Mutational analysis of a minibinder against a DUF1090 family protein

The target is a DUF1090 family protein from Limnohabitans sp.

Target sequence: MKKWVFLPMLAAGLAHAQTSSLDEGAPARMSAERQRLQAERSAIEQAHDQMQRDCWQRFAVNDCLREVRRKRFVALEPLCAQELELNAQERAWRTQQRDERLQEKGSAQESKP

Starting binder sequence: PESRRRFKELMRKKFNEAKAALKANGASPEQFKKLRKLFRRYRKEFAEDPDDDEDEFRMFFAQFLDALADVLHDVKDD

In silico complex, binder last:
Amino acid sequence: MKKWVFLPMLAAGLAHAQTSSLDEGAPARMSAERQRLQAERSAIEQAHDQMQRDCWQRFAVNDCLREVRRKRFVALEPLCAQELELNAQERAWRTQQRDERLQEKGSAQESKP
Amino acid sequence: PESRRRFKELMRKKFNEAKAALKANGASPEQFKKLRKLFRRYRKEFAEDPDDDEDEFRMFFAQFLDALADVLHDVKDD
């Protein structure tokens, strides 16, 4: 089954469509993504803590600790990038929500008492 | 050492820019206090990093900019 070709029909319908472009499912998806990222961070931190404790059994403890810290940074770097992107998406969604509220007042054709 | 100094200067520059933006948007004293606490925290954490690893500094700076963006975004929501 192939995706139906989206007819980019113009919007002749144009209608003053009050159709919100706000993605109402986005908060739930962003929350789920944040939980996933938090779980991944926790796993990385647990592995790091164990490796750090293991260093104290080694002959060259300081070199071991330095290596473990570098491994932690390498593991966390892509996670940090995803967290920053998610934060930016949340800010963008909040801006859109605010803009949609302001627009509601001015764009509706309504019967005024 | 030189990389660390450069990023310290960049953080201060961005802090001053954020402070000016708060002032221009009529931010409350509470929002200025929040900005100052944020800068103090990040400056302290940066000074405590024992290595001069530019990749770590770049990641730290990106996190700082993100935190600044949150403070500025809260003002615009007012």

Every structure and every effect on binding described here comes from computation, not from laboratory measurement.

The first mutant, D51E+D55W, scores far below its parent, the starting binder. In the binder's loop, D51 lies against target R69 and forms a salt bridge with it, whereas the longer glutamate only grazes it. On helix 3, W55 meets target F73 as the aspartate did, but the binder shifts and its M59 loses contact with target E77. Either the broken bridge or the bulky ring could be responsible, and the parent is kept.

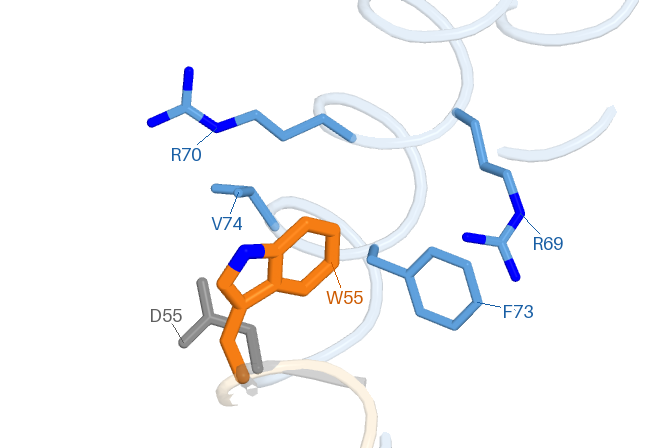
D55W near target R69, R70, F73 and V74, with the old binder laid onto the new pose, the old side chain in gray, the new in orange and target residues in blue. In every panel, a dashed line is a polar contact in that particular model; a bond that most other predictions lack is treated as absent in the text.

D49I+D53F is predicted to be beneficial. Loop residue 49, previously without a steady partner, now brushes target R69, while residue 53 trades a salt bridge to target R70 for packing against target R66. Nearby, binder P50 settles against target R69 and binder D52 pairs with target R66, although the binder's D51 bridge and the contact of its M59 with target E77 are lost. An aromatic ring can lie along an arginine side chain, which may explain the gain. This mutant becomes the parent.

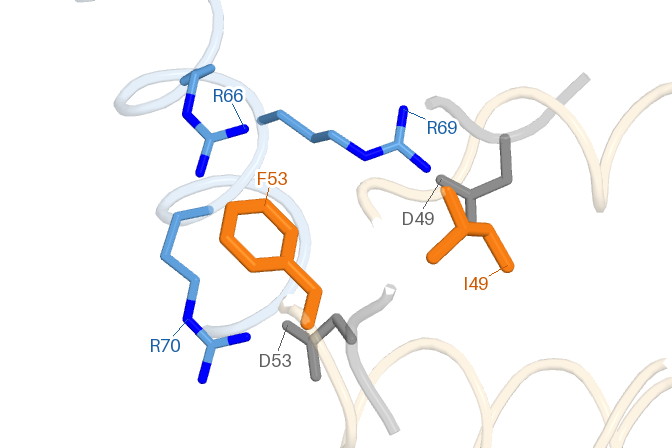
D53F and D49I beside target R66, R69 and R70.

M59S+D66S is expected to reduce affinity sharply. In the parent's helix 3, M59 rests on target F73 and C80, while D66 contacts target L84, hydrogen-bonds to target N87 and forms a salt bridge with target R91. The mutant cannot be placed reliably on the target. Serine offers neither methionine's hydrophobic reach nor aspartate's charge, and either loss could matter.

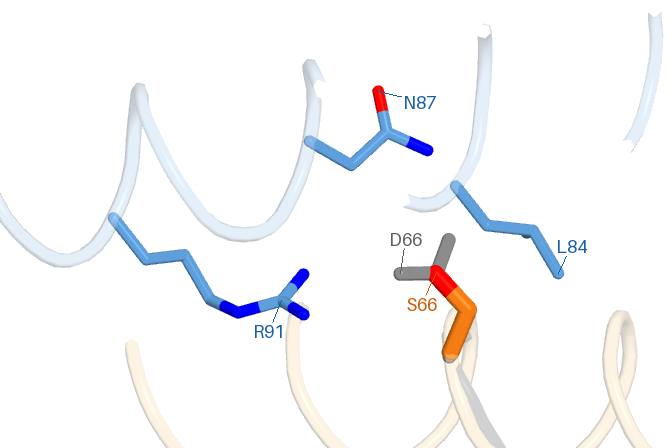
D66S with target L84, N87 and R91, the mutant laid onto the parent's pose.

A62L+A69V is a much poorer predicted binder. Both helix 3 side chains grow without finding new partners: residue 62 still only skims target L84, and residue 69 still lies against target R91. Farther away, binder F53 leaves target R66, and a salt bridge from binder D55 to target R70 is lost. The added bulk may disturb how the helix sits.

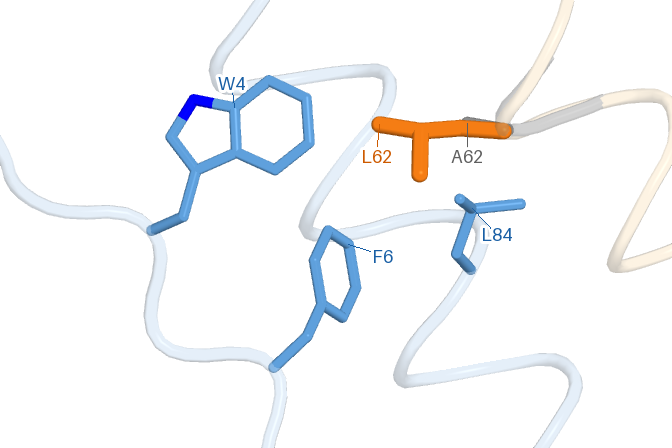
A62L with target W4, F6 and L84, the old binder laid onto the new pose.

D52Q+D74Y is predicted to be neutral. Removing the charge at loop position 52 ends its salt bridge with target R66, and binder F53 also loses that arginine. On helix 3, residue 74 has no lasting contact in either form. Binder E56 gains a salt bridge to target R70 and binder Q63 gains packing against target L84, perhaps offsetting the losses. Neither mutation is carried forward.

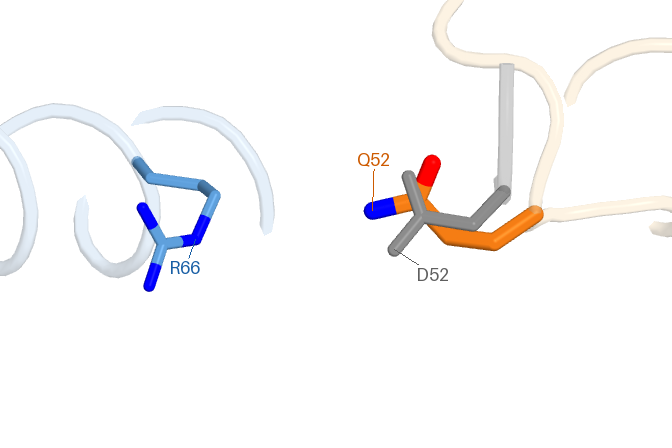
D52Q beside target R66.

P50D+F53W likewise scores about level with the parent. In the loop, D50 replaces proline's packing against target R69 with salt bridges to target R66 and R69, and the ring at position 53 moves from target R66 to R70. Binder E56 also pairs with target R70. The extra bridges bring no net predicted gain, possibly because exposed charges already interact well with water. The parent stays.

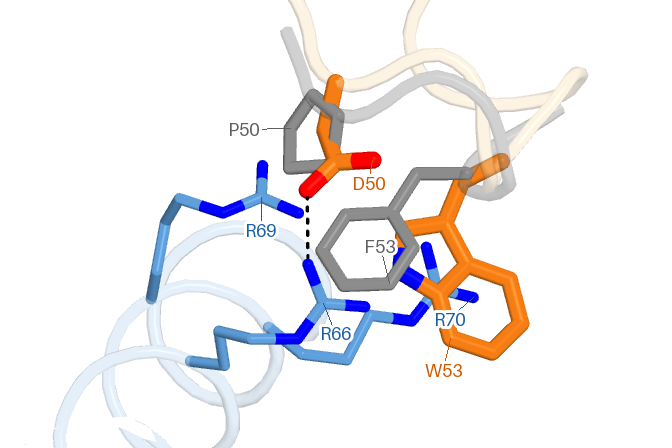
F53W and P50D among target R66, R69 and R70.

E56S+M59F is predicted to be strongly deleterious. On the parent's helix 3, E56 forms a salt bridge with target R69 and joins binder M59 against target F73. No dependable bound arrangement emerges for the mutant, so its contacts cannot be read. Serine removes charge and length, and phenylalanine replaces a flexible chain with a rigid ring, but their effects cannot be separated.

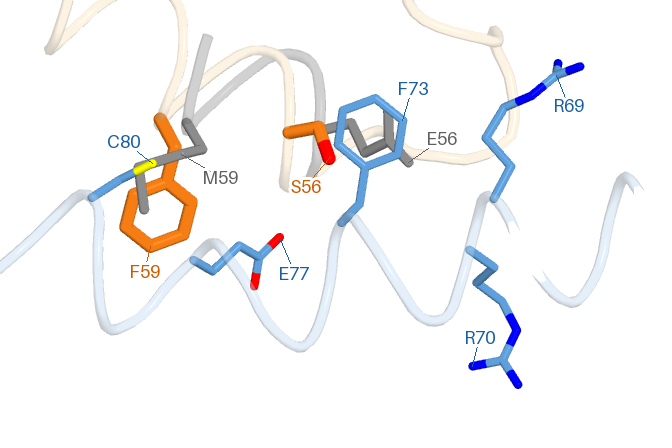
M59F and E56S with target R69, R70, F73, E77 and C80.

D70T+H73Q is expected to enhance affinity. On helix 3, T70 hydrogen-bonds to target R91 in place of aspartate's salt bridge. Q73 preserves histidine's packing against target R91 and R94 and its hydrogen bond to target T95, but gives up those to R94 and the R91 backbone. Binder D74 now forms a salt bridge with target R94. Neutral polar groups may let these arginines settle more favorably among the remaining acids. This mutant is the new parent, with I49 and F53 retained.

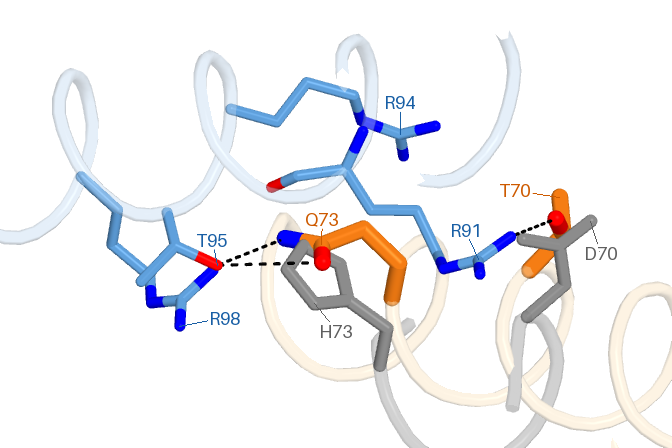
H73Q and D70T facing target R91, R94, T95 and R98.

I49D+F53M scores below this parent, in which loop residue F53 lies against target R66, R69 and R70. Methionine makes only glancing contact with target R70, and binder D52 loses its bridge to target R66. Although D49 forms a salt bridge with target R69, that apparently does not make up for the ring's broad packing.

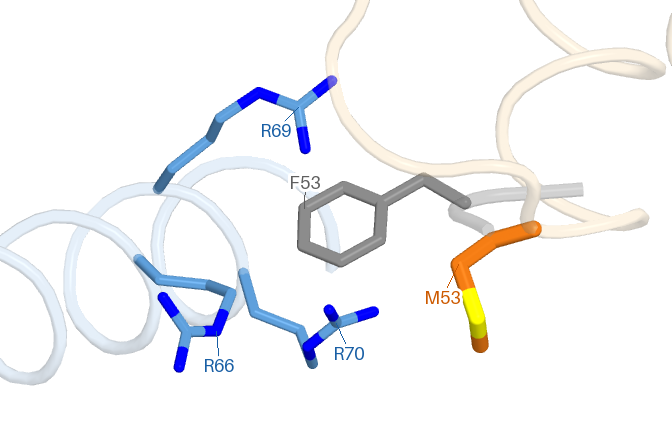
F53M with target R66, R69 and R70.

D52E+E56Q is a poorer predicted binder. Glutamate keeps the charge at loop position 52 yet loses the salt bridge to target R66, suggesting that length matters for this pairing. On helix 3, Q56 stays against target F73 but cannot form glutamate's salt bridge with target R69. Since D52Q+D74Y tolerated the loss of the loop bridge, the charge at position 56 is a plausible contributor.

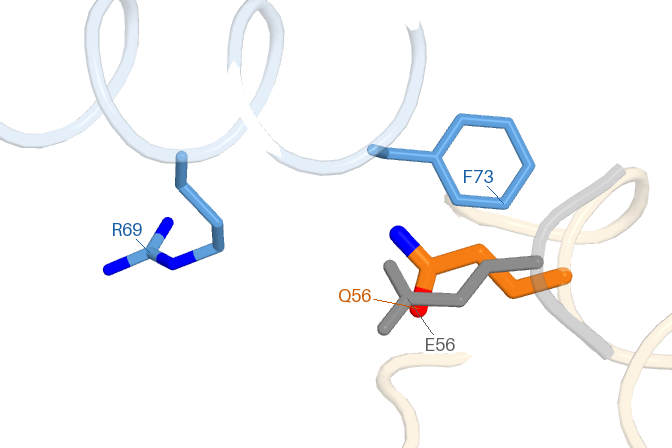
E56Q beside target R69 and F73.

For F53M+D74E, the predicted effect is deleterious. Methionine again reduces the ring's packing to a light touch on target R70, and binder D52 again parts from target R66. The repetition suggests that F53 helps position the loop. On helix 3, lengthening D74 to glutamate forfeits the salt bridge with target R94, which may add to the cost.

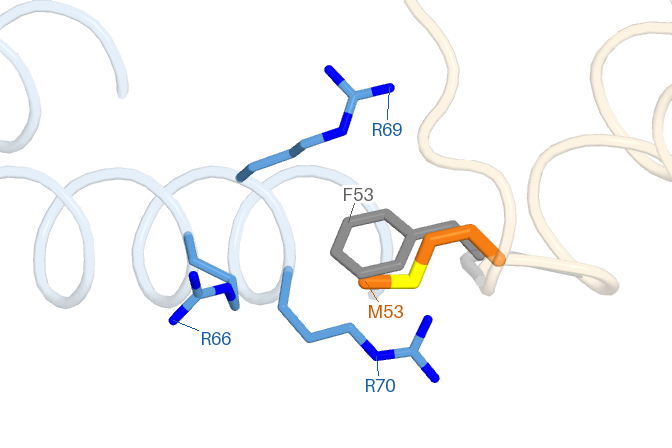
F53M near target R66, R69 and R70.

M59V+D77Y scores far below the parent. The mutations remove both the methionine that covers target F73 and C80 and the helix 3 aspartate that pairs with target R94 and R98, and the mutant's placement is uncertain. Valine is short and less suited to helices, while tyrosine is uncharged, so either could be at fault.

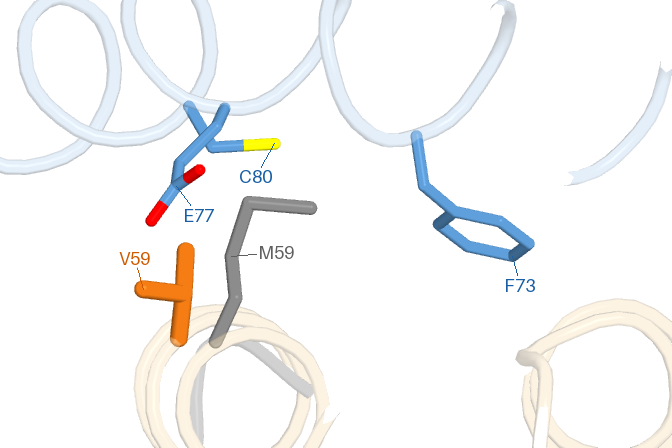
M59V with target F73, E77 and C80.

Q63M+D66E is expected to reduce affinity. On helix 3, Q63 only skirts target R41, C80 and L84, whereas methionine sits against C80. E66 keeps aspartate's packing and salt bridge but lacks its hydrogen bond to target N87 and its backbone hydrogen bond with target R91. Binder T70 and Q73 also lose their hydrogen bonds to target R91 and T95, respectively. The extra methylene of glutamate may upset a closely fitted polar network.

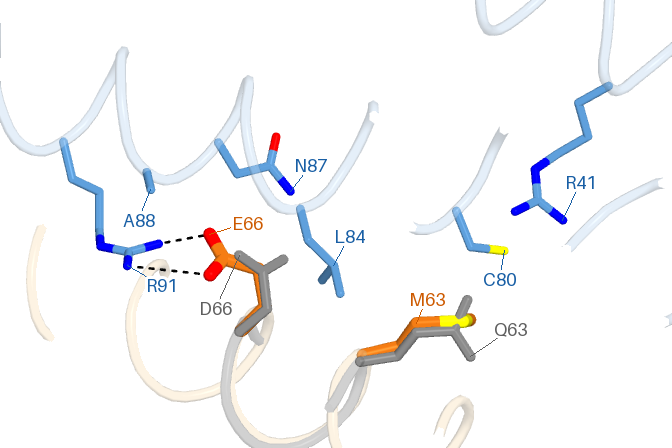
D66E and Q63M with target R41, C80, L84, N87 and R91.

I49T+A69L is a poorer predicted binder than the parent. Loop residue 49 remains at the fringe of target R69, and L69 on helix 3 rests against target R91 as alanine did. The contacts do not explain the decline.

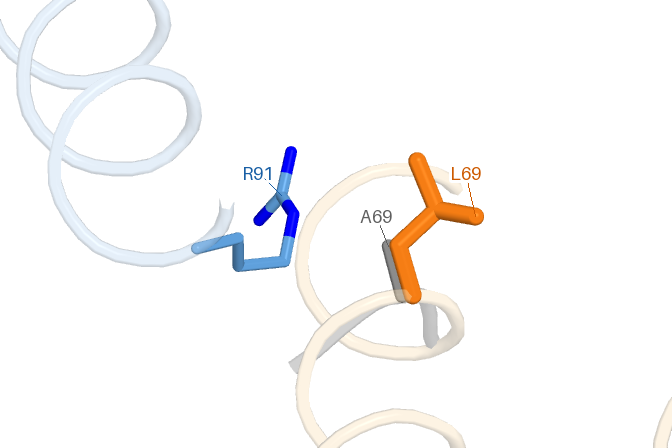
A69L beside target R91.

D52Y+M59Y is predicted to be deleterious. In the loop, Y52 lies against target R66 in place of a salt bridge. On helix 3, Y59 keeps target F73 but contacts target E77 instead of C80, and may fit this patch less well than flexible methionine. This mutant still has a defined pose, so a ring at position 59 is probably not the whole explanation for E56S+M59F.

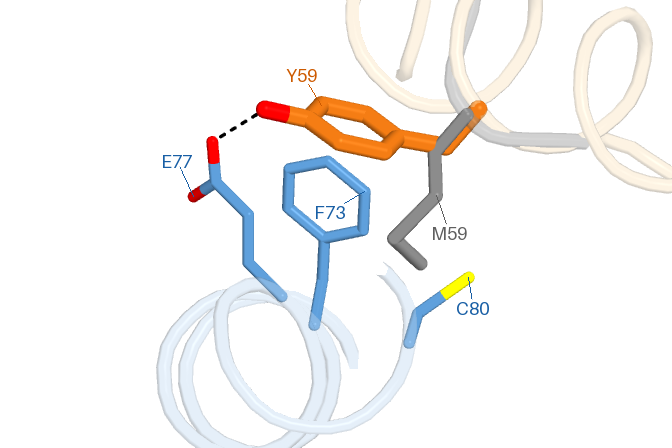
M59Y with target F73, E77 and C80.

Q63R+A69L is expected to leave affinity about unchanged. On helix 3, arginine turns glutamine's marginal contacts into packing against target C80, and L69 stays on target R91. Leucine thus seems tolerable here, which points to I49T in the earlier pair, unless R63 is masking a cost. The parent is retained.

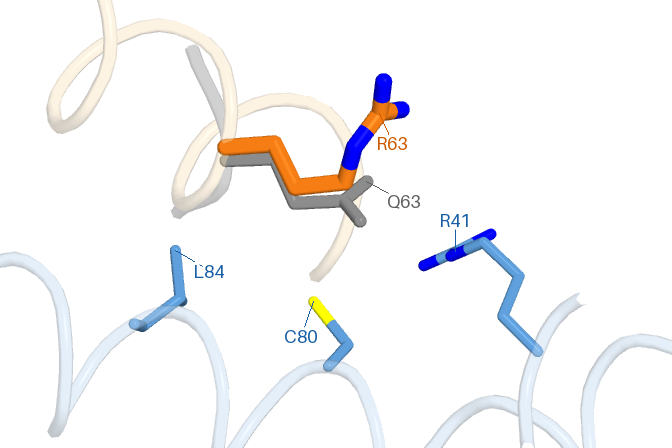
Q63R near target R41, C80 and L84.

P50A+D55Q scores below the parent. Alanine scarcely reaches target R69, where the loop's proline made close contact, and binder D52 loses its bridge to target R66. On helix 3, Q55 maintains the contact with target F73. Proline's rigidity may help shape the loop, though the lost charge at position 55 could also count.

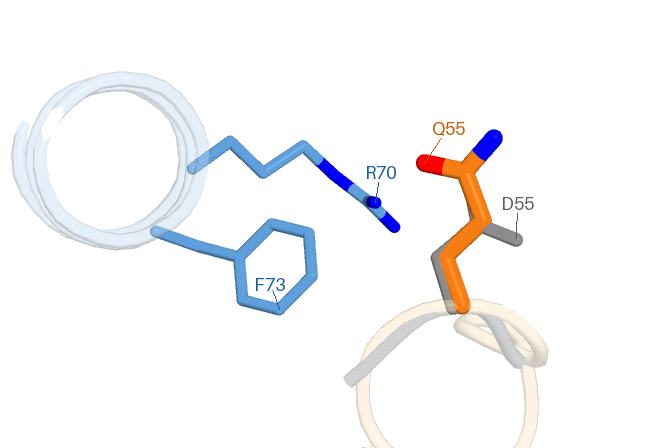
D55Q beside target R70 and F73.

E9R+T70N is predicted to be neutral. Position 9, on helix 1, has no steady contact with the target whichever charge it carries. On helix 3, asparagine hydrogen-bonds to target R91 as threonine does, suggesting that either small polar residue can serve. The parent is unchanged.

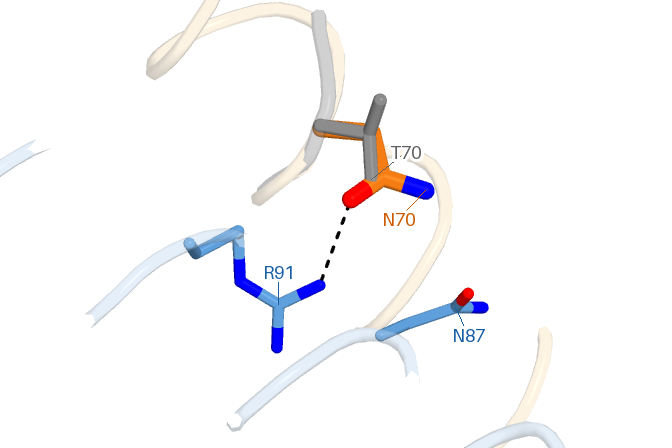
T70N with target N87 and R91.

The best design overall is D49I+D53F+D70T+H73Q, a far better predicted binder than the starting design, with a confidently modelled interface.

Final binder sequence: PESRRRFKELMRKKFNEAKAALKANGASPEQFKKLRKLFRRYRKEFAEIPDDFEDEFRMFFAQFLDALATVLQDVKDD

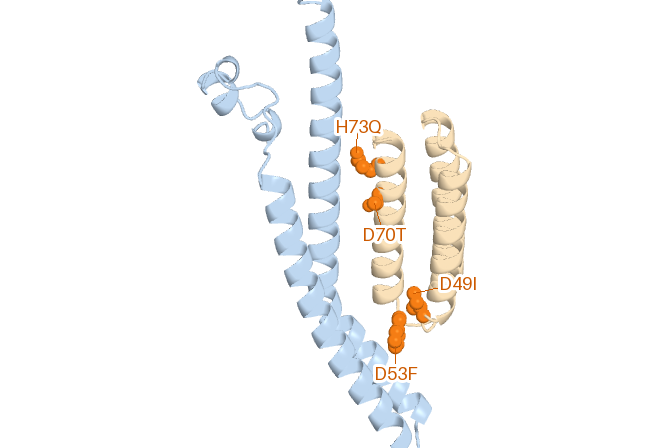
The final complex, with the target in pale blue, the binder in pale orange and side chains that differ from the start as orange spheres.

The predictions favor a binder that lays a loop and helix 3 along a helical target surface with arginines at both ends and a hydrophobic middle. At target R66, R69 and R70, they favor a loop that mixes packing with charge: I49, P50, D52 and an aromatic ring at 53. Both mutants with methionine at 53 score lower, and added salt bridges in this loop do not guarantee a gain.

In the middle, binder D55, E56 and M59 gather around target F73, with acidic E56 also reaching target R69 and flexible, hydrophobic M59 reaching target C80. Every mutant that replaces E56 or M59 is a poorer predicted binder, although each carries a second mutation. Binder position 62 is most safely left small.

Toward target N87, R91, R94, T95 and R98, the predictions favor short acids at binder positions 66, 74 and 77, interspersed with a small neutral hydrogen-bonding residue at 70 and glutamine at 73. Binder A69 and K76 add packing against target R91 and R98, the lysine despite its like charge. The changes to avoid are those that accompany lower predicted affinity: lengthening the interface aspartates to glutamate, removing the charge at 56, 66 or 77, and giving up the ring at 53 or the methionine at 59.